# Antibody Fv variants against GidA

The target was the bacterial tRNA uridine 5-carboxymethylaminomethyl modification enzyme GidA.

Target sequence: MVENQIKYEGYIKRQLEEIEKYRRNEDTALPSDMDYDSIKALSSEVIQKLSDHRPETIGQASRLQGVTPASISILLVYLKTYKR

Starting heavy (HC) and light (LC) chains, each numbered sequentially: VH: EVQLVESGGGLVQPGGSLRLSCAASGFDFSFYFIHWVRQAPGKGLEWVASIYPQFGFTYYADSVKGRFTISADTSKNTAYLQMNSLRAEDTAVYYCARELDDSVDTLALGYWGQGTLVTVSS VL: DIQMTQSPSSLSASVGDRVTITCRASQSIGDSLAWYQQKPGKAPKLLIYSASTLQSGVPSRFSGSRSGTDFTLTISSLQPEDFATYYCQQDYRPPPAPLTFGQGTKVEIK

Here is the predicted structure of the unmutated complex.
């Protein structure tokens, strides 16, 4: 009982931290020339959606159907490592 | 309070192995880049390896690629640097560092551990 | 890879002096540069990021500026606790590109 509540609370805390990361980064730009196919951690469905819609910001990407919080986290990590 | 504590350094012969640990506290390290940066005696700072623990993304300097492996145990909030085939030039103080924040606008290293000394000598 | 060239390698100064240290990037990096202070036997400490933004808790006598690919760290009035080695770091290209540091500038007491 207590052990399960502790695990559940940890899961909720991680979800809240992910949501806050999106909020802080909502206006972060997505390069118009981004090669989504190269981001292997993304599913084929998410790659297709992002390639087709070419959202301008992380906020726009997060509102596409099928683009999950995990997908946005992957995008933010990739953007930090994006070669300039 | 963000803290990083390195451990596992010591004296090892060339060709030997060591595993360094970086125990993080005060934050969930899963959501931050964690770096290993080393400094040879009397020398400057050299980036070694990086990990983003949530996804297990790893990156290595050319000088250590194939010999060193960075990893993480998110349940322990701890990163590791497995160092194999050690050479004399790997002698250094090894620091664990965390990025300042999760912004894409800066890669600055805002938080550093105290360092752990690795000596590779016959 | 982006090379960072610091100058001078060392300097001697007295308490109260104005000290300047320069760092040159091998290519344009905008304002993407950080400065660190390191004292003997201690880890580096972040002073400035994004070329000119002071990290929390850093005294206002420290400042950073950029002209093109040349970056300057200035200590307006050197204090006894400022004798240390200073490093710049390019804040532009992340891994897999190497995080590159300048070779350091040692500030010694005259």
């Amino acid at each position: 009982m207590v052990e399960n509540q502790i695990k559940y609370e940890g899961y909720i805390k991680r979800q809240l931290e992910e949501i806050e990361k999106y909020r802080r980064n909502e206006d972060t730009a997505l390069p118009s020339d981004m090669d989504y196919d190269s981001i292997k951690a993304l599913s084929s469905e998410v790659i297709q959606k992002l390639s087709d819609h070419r959202p301008e910001t992380i906020g726009q990407a997060s509102r596409l159907q099928g683009v999950t919080p995990a997908s946005i986290s992957i995008l933010l990590v990739y953007l930090k490592t994006y070669k300039r | 309070e963000v803290q990083l504590v390195e451990s596992g350094g010591g004296l090892v012969q060339p060709g030997g192995s060591l595993r360094l640990s970086c125990a993080a506290s005060g934050f969930d390290f899963s959501f931050y880049f964690i770096h290993w940066v080393r400094q040879a005696p009397g020398k400057g700072l050299e980036w070694v390896a990086s990990i983003y623990p949530q996804f297990g993304f790893t990156y290595y300097a050319d000088s250590v690629k194939g010999r060193f492996t960075i990893s993480a145990d998110t349940s322990k909030n701890t990163a590791y640097l497995q160092m194999n085939s050690l050479r004399a030039e790997d002698t250094a103080v090894y620091y664990c560092a965390r990025e300042l924040d999760d912004s894409v606008d800066t890669l600055a290293l805002g938080y550093w551990g105290q360092g752990t000394l690795v000596t590779v000598s016959s | 890879d982006i090379q960072m060239t610091q100058s001078p390698s060392s300097l001697s100064a007295s308490v109260g002096d104005r000290v300047t240290i320069t760092c040159r990037a091998s290519q344009s990096i905008g304002d993407s540069l950080a400065w660190y202070q390191q004292k003997p036997g201690k880890a580096p400490k972040l002073l400035i990021y994004s070329a000119s933004t002071l990290q929390s808790g850093v005294p206002s006598r420290f400042s950073g500026s950029r002209s093109g690919t040349d970056f300057t760290l200035t200590i307006s009035s050197l204090q006894p606790e400022d004798f240390a080695t200073y490093y710049c770091q390019q804040d532009y290209r992340p891994p897999p590109a190497p995080l590159t540091f300048g070779q350091g500038t040692k500030v010694e007491i005259k």

All structures and binding changes came from computational predictions of each variant's interface, not from measurements.

## CDR-H1 and CDR-H2 around target Val77

The first variant changed HC phenylalanine 33 to tryptophan and LC arginine 93 to glutamate. The phenylalanine had rested against target Val77 and Lys80, and the arginine had hydrogen-bonded to the target Arg84 backbone. For this pair, predicted binding stayed about where it was, and the starting design remained the running best. The tryptophan also reached target Thr81 and the glutamate formed a salt bridge with target Lys83, without evident net benefit.

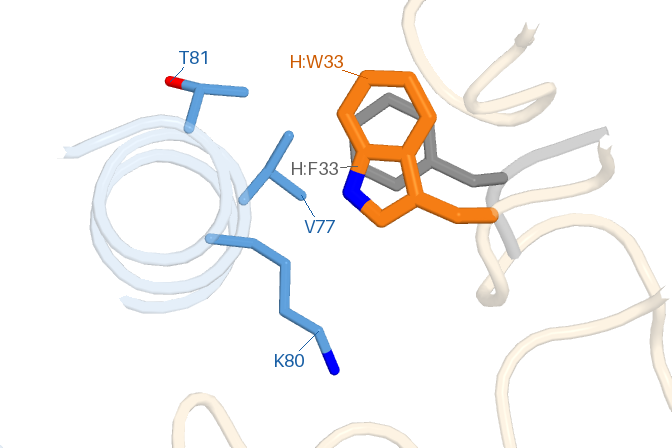
HC phenylalanine 33 (gray) to tryptophan (orange), with target Val77, Lys80 and Thr81 (blue). In every panel, a dashed line is a polar contact in that particular model; the discussion ignores those that don't recur across predictions.

HC phenylalanine 55 to asparagine, replacing a ring on target Ser73 and Ile74, was paired with LC serine 32 to alanine, which altered a marginal contact with target Arg84. In the computational screen, the pair was predicted to weaken binding. No reliable pose emerged, but lost hydrophobic packing was a plausible cause.

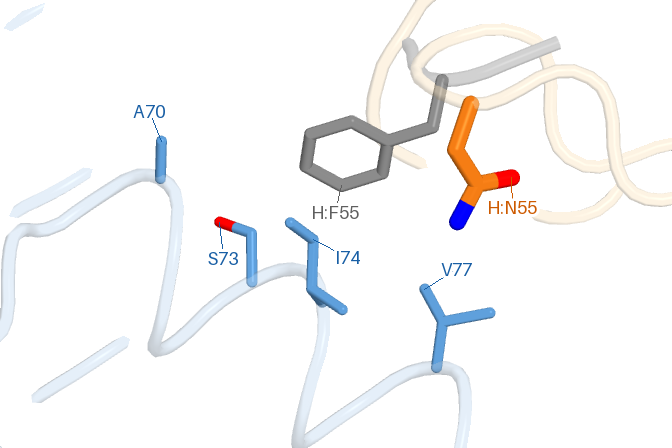
HC phenylalanine 55 to asparagine, near target Ser73 and Ile74.

The next variant combined HC phenylalanine 33 to tyrosine, phenylalanine 57 to leucine, glutamate 99 to proline and serine 103 to glycine. HC Phe57 had covered target Ala41 and Val77; the others had contacted target Lys80, the glutamate through a salt bridge. Upon mutation, the complex was predicted to form far less readily. Its geometry was uncertain, and although losing the salt bridge may have mattered, no mutation could be singled out.

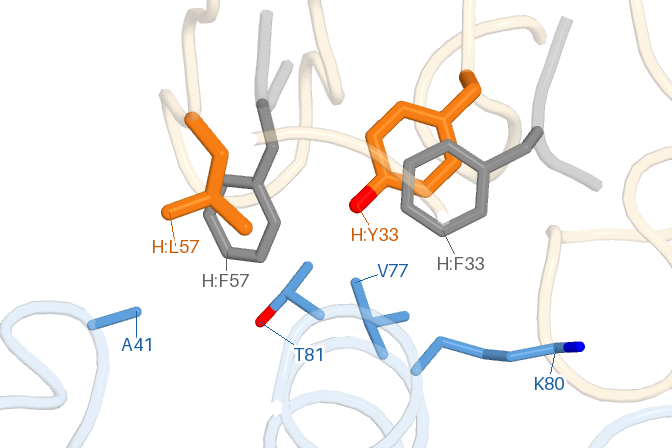
HC phenylalanine 33 to tyrosine and phenylalanine 57 to leucine, with target Ala41, Val77 and Lys80.

HC phenylalanine 55 to serine, alone, removed the ring against target Ser73 and Ile74. The substitution reduced predicted affinity. The model could not place this antibody confidently, but the result suggested that small polar residues could not replace the ring's nonpolar surface.

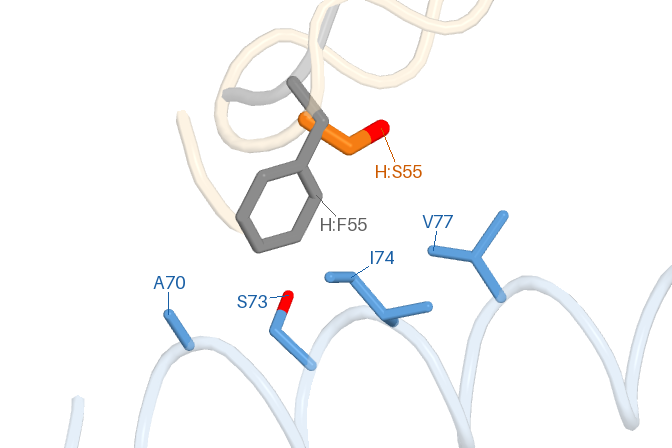
HC phenylalanine 55 to serine, near target Ser73 and Ile74.

HC tyrosine 52 to asparagine replaced a residue that hydrogen-bonded to target Lys21 and lay against target Val77. Versus the running best, it was predicted to bind worse. No dependable structure resulted; asparagine was probably too short to fill both roles.

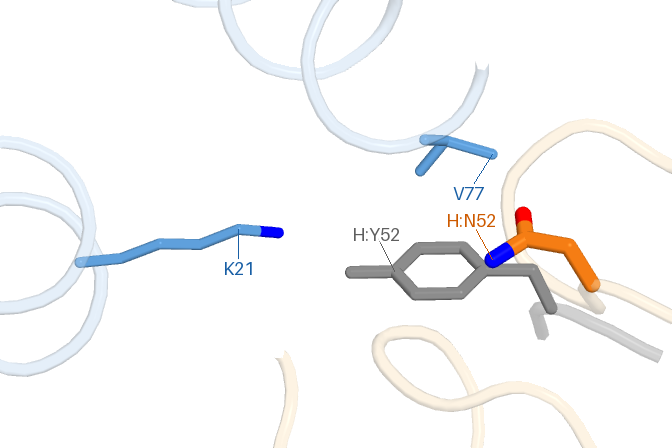
HC tyrosine 52 to asparagine, with target Lys21 and Val77.

HC phenylalanine 33 to tryptophan and LC arginine 93 to glutamate returned, alongside LC proline 94 to arginine and proline 98 to glycine. LC Pro94 had touched target Thr81, while LC Pro98 had no steady partner. For this combination, modelled binding stayed roughly level. The tryptophan again reached target Thr81 and the new arginine bonded to the target Lys80 backbone, but the glutamate found no lasting contact. Gains and losses may have cancelled.

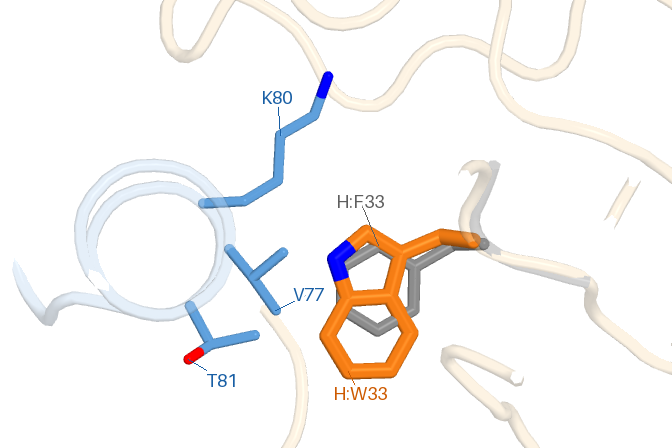
HC phenylalanine 33 to tryptophan, with target Val77, Lys80 and Thr81.

HC phenylalanine 33 to isoleucine exchanged the ring on target Val77 and Lys80 for a branched aliphatic side chain. The screen predicted much weaker binding and gave no trustworthy pose. Since tryptophan had been tolerated, the site appeared to need a broad aromatic face beyond simple hydrophobicity.

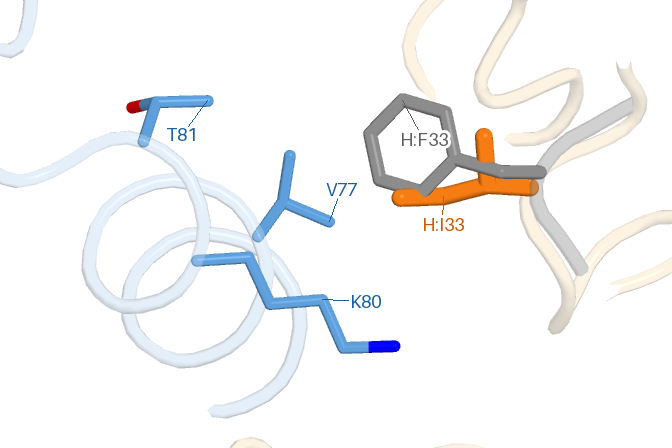
HC phenylalanine 33 to isoleucine, with target Val77, Lys80 and Thr81.

## CDR-H3 and target Lys80

HC threonine 106 to asparagine came with HC leucine 107 to phenylalanine. The threonine had grazed target Lys80, and the leucine had pressed against it. With these mutations, the complex was predicted to form more readily, and both entered the running best. The HC Asn106 backbone hydrogen-bonded to that lysine, while HC Phe107 kept the packing, perhaps covering the lysine's aliphatic stem better. Their contributions were not separated.

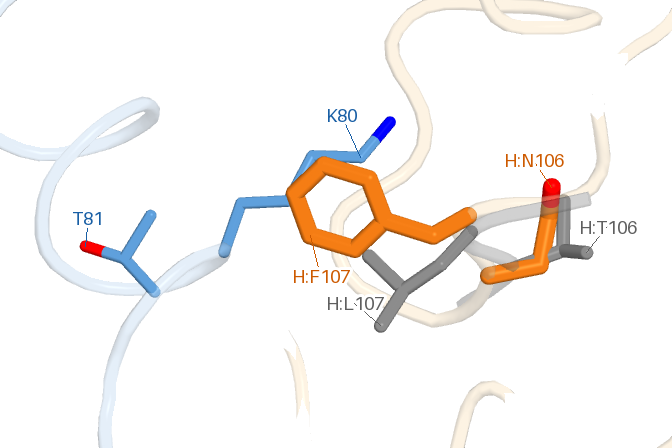
HC threonine 106 to asparagine and leucine 107 to phenylalanine, with target Lys80 and Thr81.

Next came HC phenylalanine 57 to isoleucine, aspartate 102 to glutamine and valine 104 to tyrosine, with LC arginine 93 to tryptophan. On the target, the phenylalanine had contacted Ala41 and Val77, the aspartate Lys21 and Arg24, the valine Thr28 and Lys80, and the arginine, faintly, Arg84. The substitutions sharply reduced predicted affinity. Without a credible pose, loss of the aspartate's salt bridge to target Arg24 and crowding by larger rings remained only possibilities.

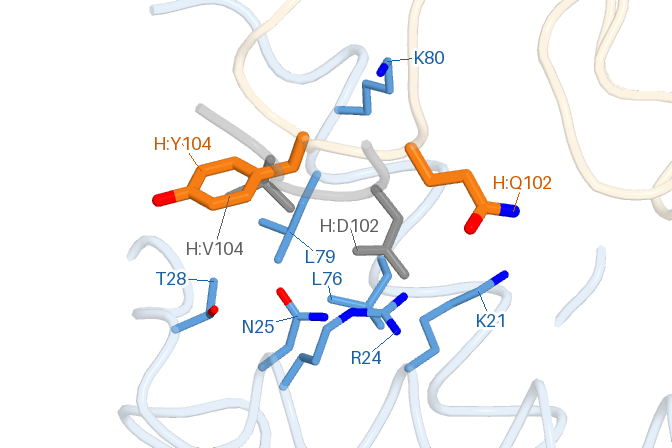
HC aspartate 102 to glutamine and valine 104 to tyrosine, with target Lys21, Arg24, Thr28 and Lys80.

HC serine 103 to glycine altered a residue whose backbone bonded to target Lys80. Against the running best, it was predicted to bind about equally well and was not retained. The bond persisted, presumably because it needed no side chain, although HC Tyr59 lost contact with target Thr81.

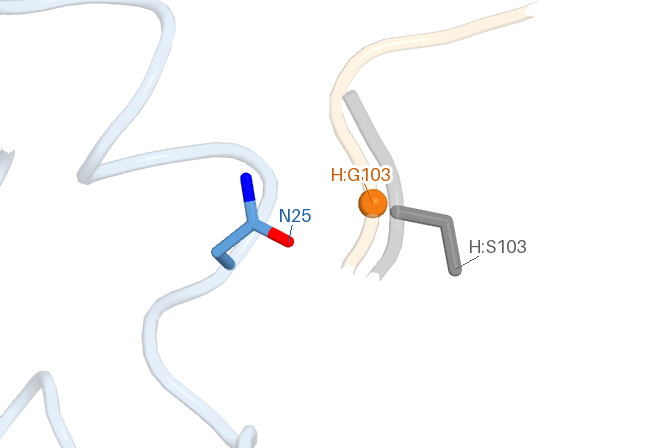
HC serine 103 to glycine, near target Asn25.

HC glutamate 99 to methionine and LC tyrosine 92 to valine replaced, respectively, the salt-bridge partner of target Lys80 and a ring against target Arg84. For this variant, predicted binding became far worse. The binding geometry was unresolved; leaving the lysine without its countercharge was a likely, though not isolated, cause.

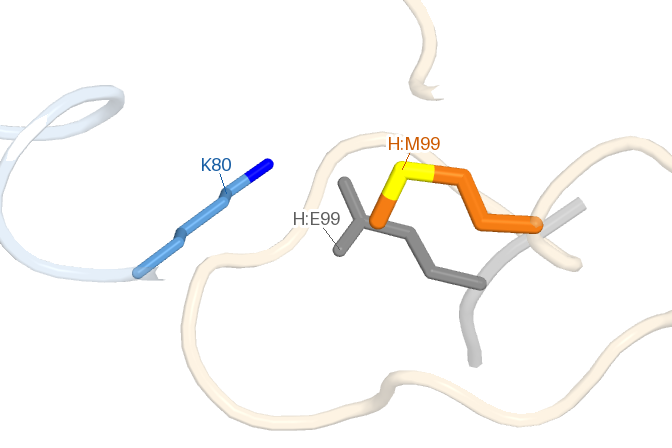
HC glutamate 99 to methionine, with target Lys80.

## The interface rim and core

HC aspartate 28 to glycine removed a side chain that only brushed target Arg14. In the screen, it was predicted to strengthen binding and was carried forward. The glycine lightly touched target Glu17, and the HC Phe31 backbone gained a hydrogen bond to target Lys21. The aspartate had lain near that glutamate in the starting design, so its removal may have relieved repulsion.

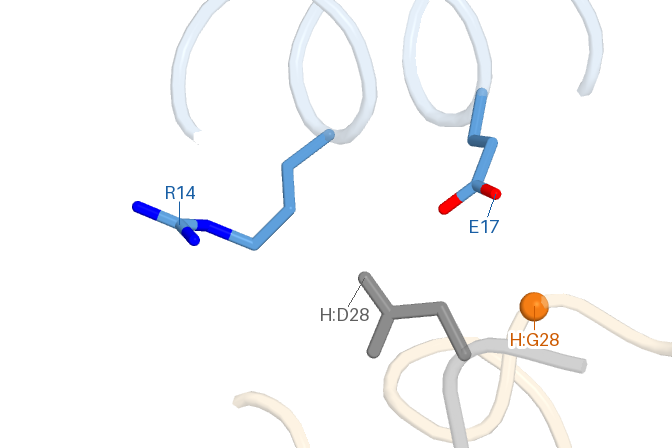
HC aspartate 28 to glycine, with target Arg14 and Glu17.

HC phenylalanine 57 and glutamate 99 were each changed to tryptophan, and LC serine 32 and arginine 93 each to glutamate. The HC residues had engaged target Ala41, Val77 and Lys80; the serine had bonded to target Arg84, and the arginine had skimmed target Lys83 and Arg84. After these mutations, the modelled complex formed far less readily. Its arrangement was uncertain, but added bulk and the missing salt bridge could both have contributed.

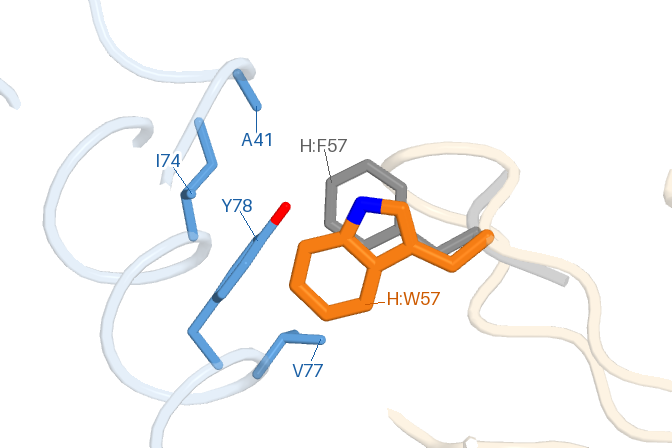
HC phenylalanine 57 to tryptophan, laid onto the earlier design's pose, with target Ala41, Ile74, Val77 and Tyr78.

HC aspartate 101 to glutamine and phenylalanine 107 to glutamine altered residues holding target Lys80 through a backbone hydrogen bond and packing, respectively. The substitutions lowered predicted affinity. Both contacts survived, and HC Gln107 added a bond to the lysine's backbone, but HC Asn106 lost its bond. That loss, or removal of the ring or negative charge, may have outweighed the gain.

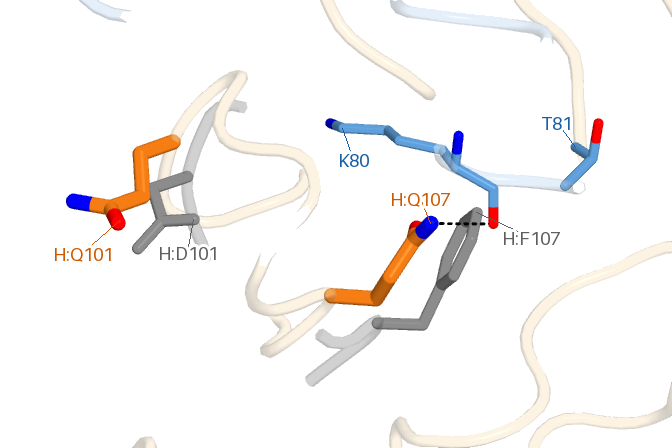
HC aspartate 101 and phenylalanine 107 to glutamine, with target Lys80 and Thr81.

HC glycine 28 to threonine, beside target Glu17, was combined with LC tyrosine 92 to glutamine, proline 94 to lysine and proline 98 to alanine. LC Tyr92 and Pro94 had rested on target Arg84 and Thr81, respectively; LC Pro98 had no stable contact. Versus the running best, this variant was predicted to bind better, and all its mutations were kept.

HC Thr28 packed against and hydrogen-bonded to target Glu17. LC Gln92 and Lys94 only grazed target Lys83, and LC Ala98 remained unengaged. However, LC Ser32 switched its bond from target Arg84 to Lys83, and LC Arg93 engaged target Lys83 and the Lys80 backbone, while HC Phe33 lost contact with target Lys80. The gain could have come from the threonine, the rearranged LC contacts or both.

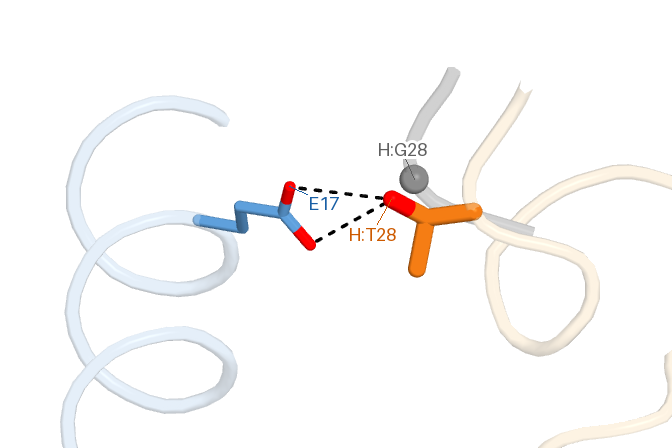
HC glycine 28 to threonine, with target Glu17.

## The whole interface

That variant was the best overall, with predicted binding far better than the starting design's and a moderately confident interface.

Final sequences: VH: EVQLVESGGGLVQPGGSLRLSCAASGFTFSFYFIHWVRQAPGKGLEWVASIYPQFGFTYYADSVKGRFTISADTSKNTAYLQMNSLRAEDTAVYYCARELDDSVDNFALGYWGQGTLVTVSS VL: DIQMTQSPSSLSASVGDRVTITCRASQSIGDSLAWYQQKPGKAPKLLIYSASTLQSGVPSRFSGSRSGTDFTLTISSLQPEDFATYYCQQDQRKPPAALTFGQGTKVEIK

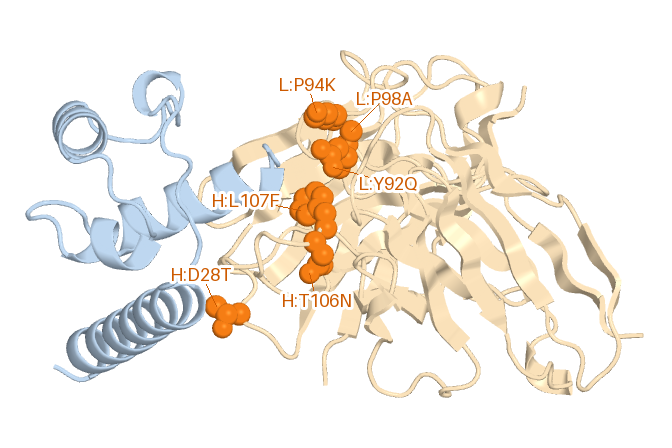
The final complex, with the target pale blue, the antibody pale orange and side chains differing from the start as orange spheres.

The predictions favored surrounding target Lys80 with an acidic HC Glu99, CDR-H3 backbone hydrogen bonds and the HC Asn106–Phe107 pair. They favored aromatic residues at HC 33, 52 and 55 against target Ser73, Ile74 and Val77, and a small uncharged residue at HC 28 beside target Glu17. Support for HC Phe57, Glu99 and Asp102 came only from combined mutations, while HC 103 and several CDR-L3 positions tolerated change. The changes to avoid were trading those aromatic rings for smaller side chains, removing the acidic partners of target Lys80 and Arg24, and placing negative charge near target Glu17.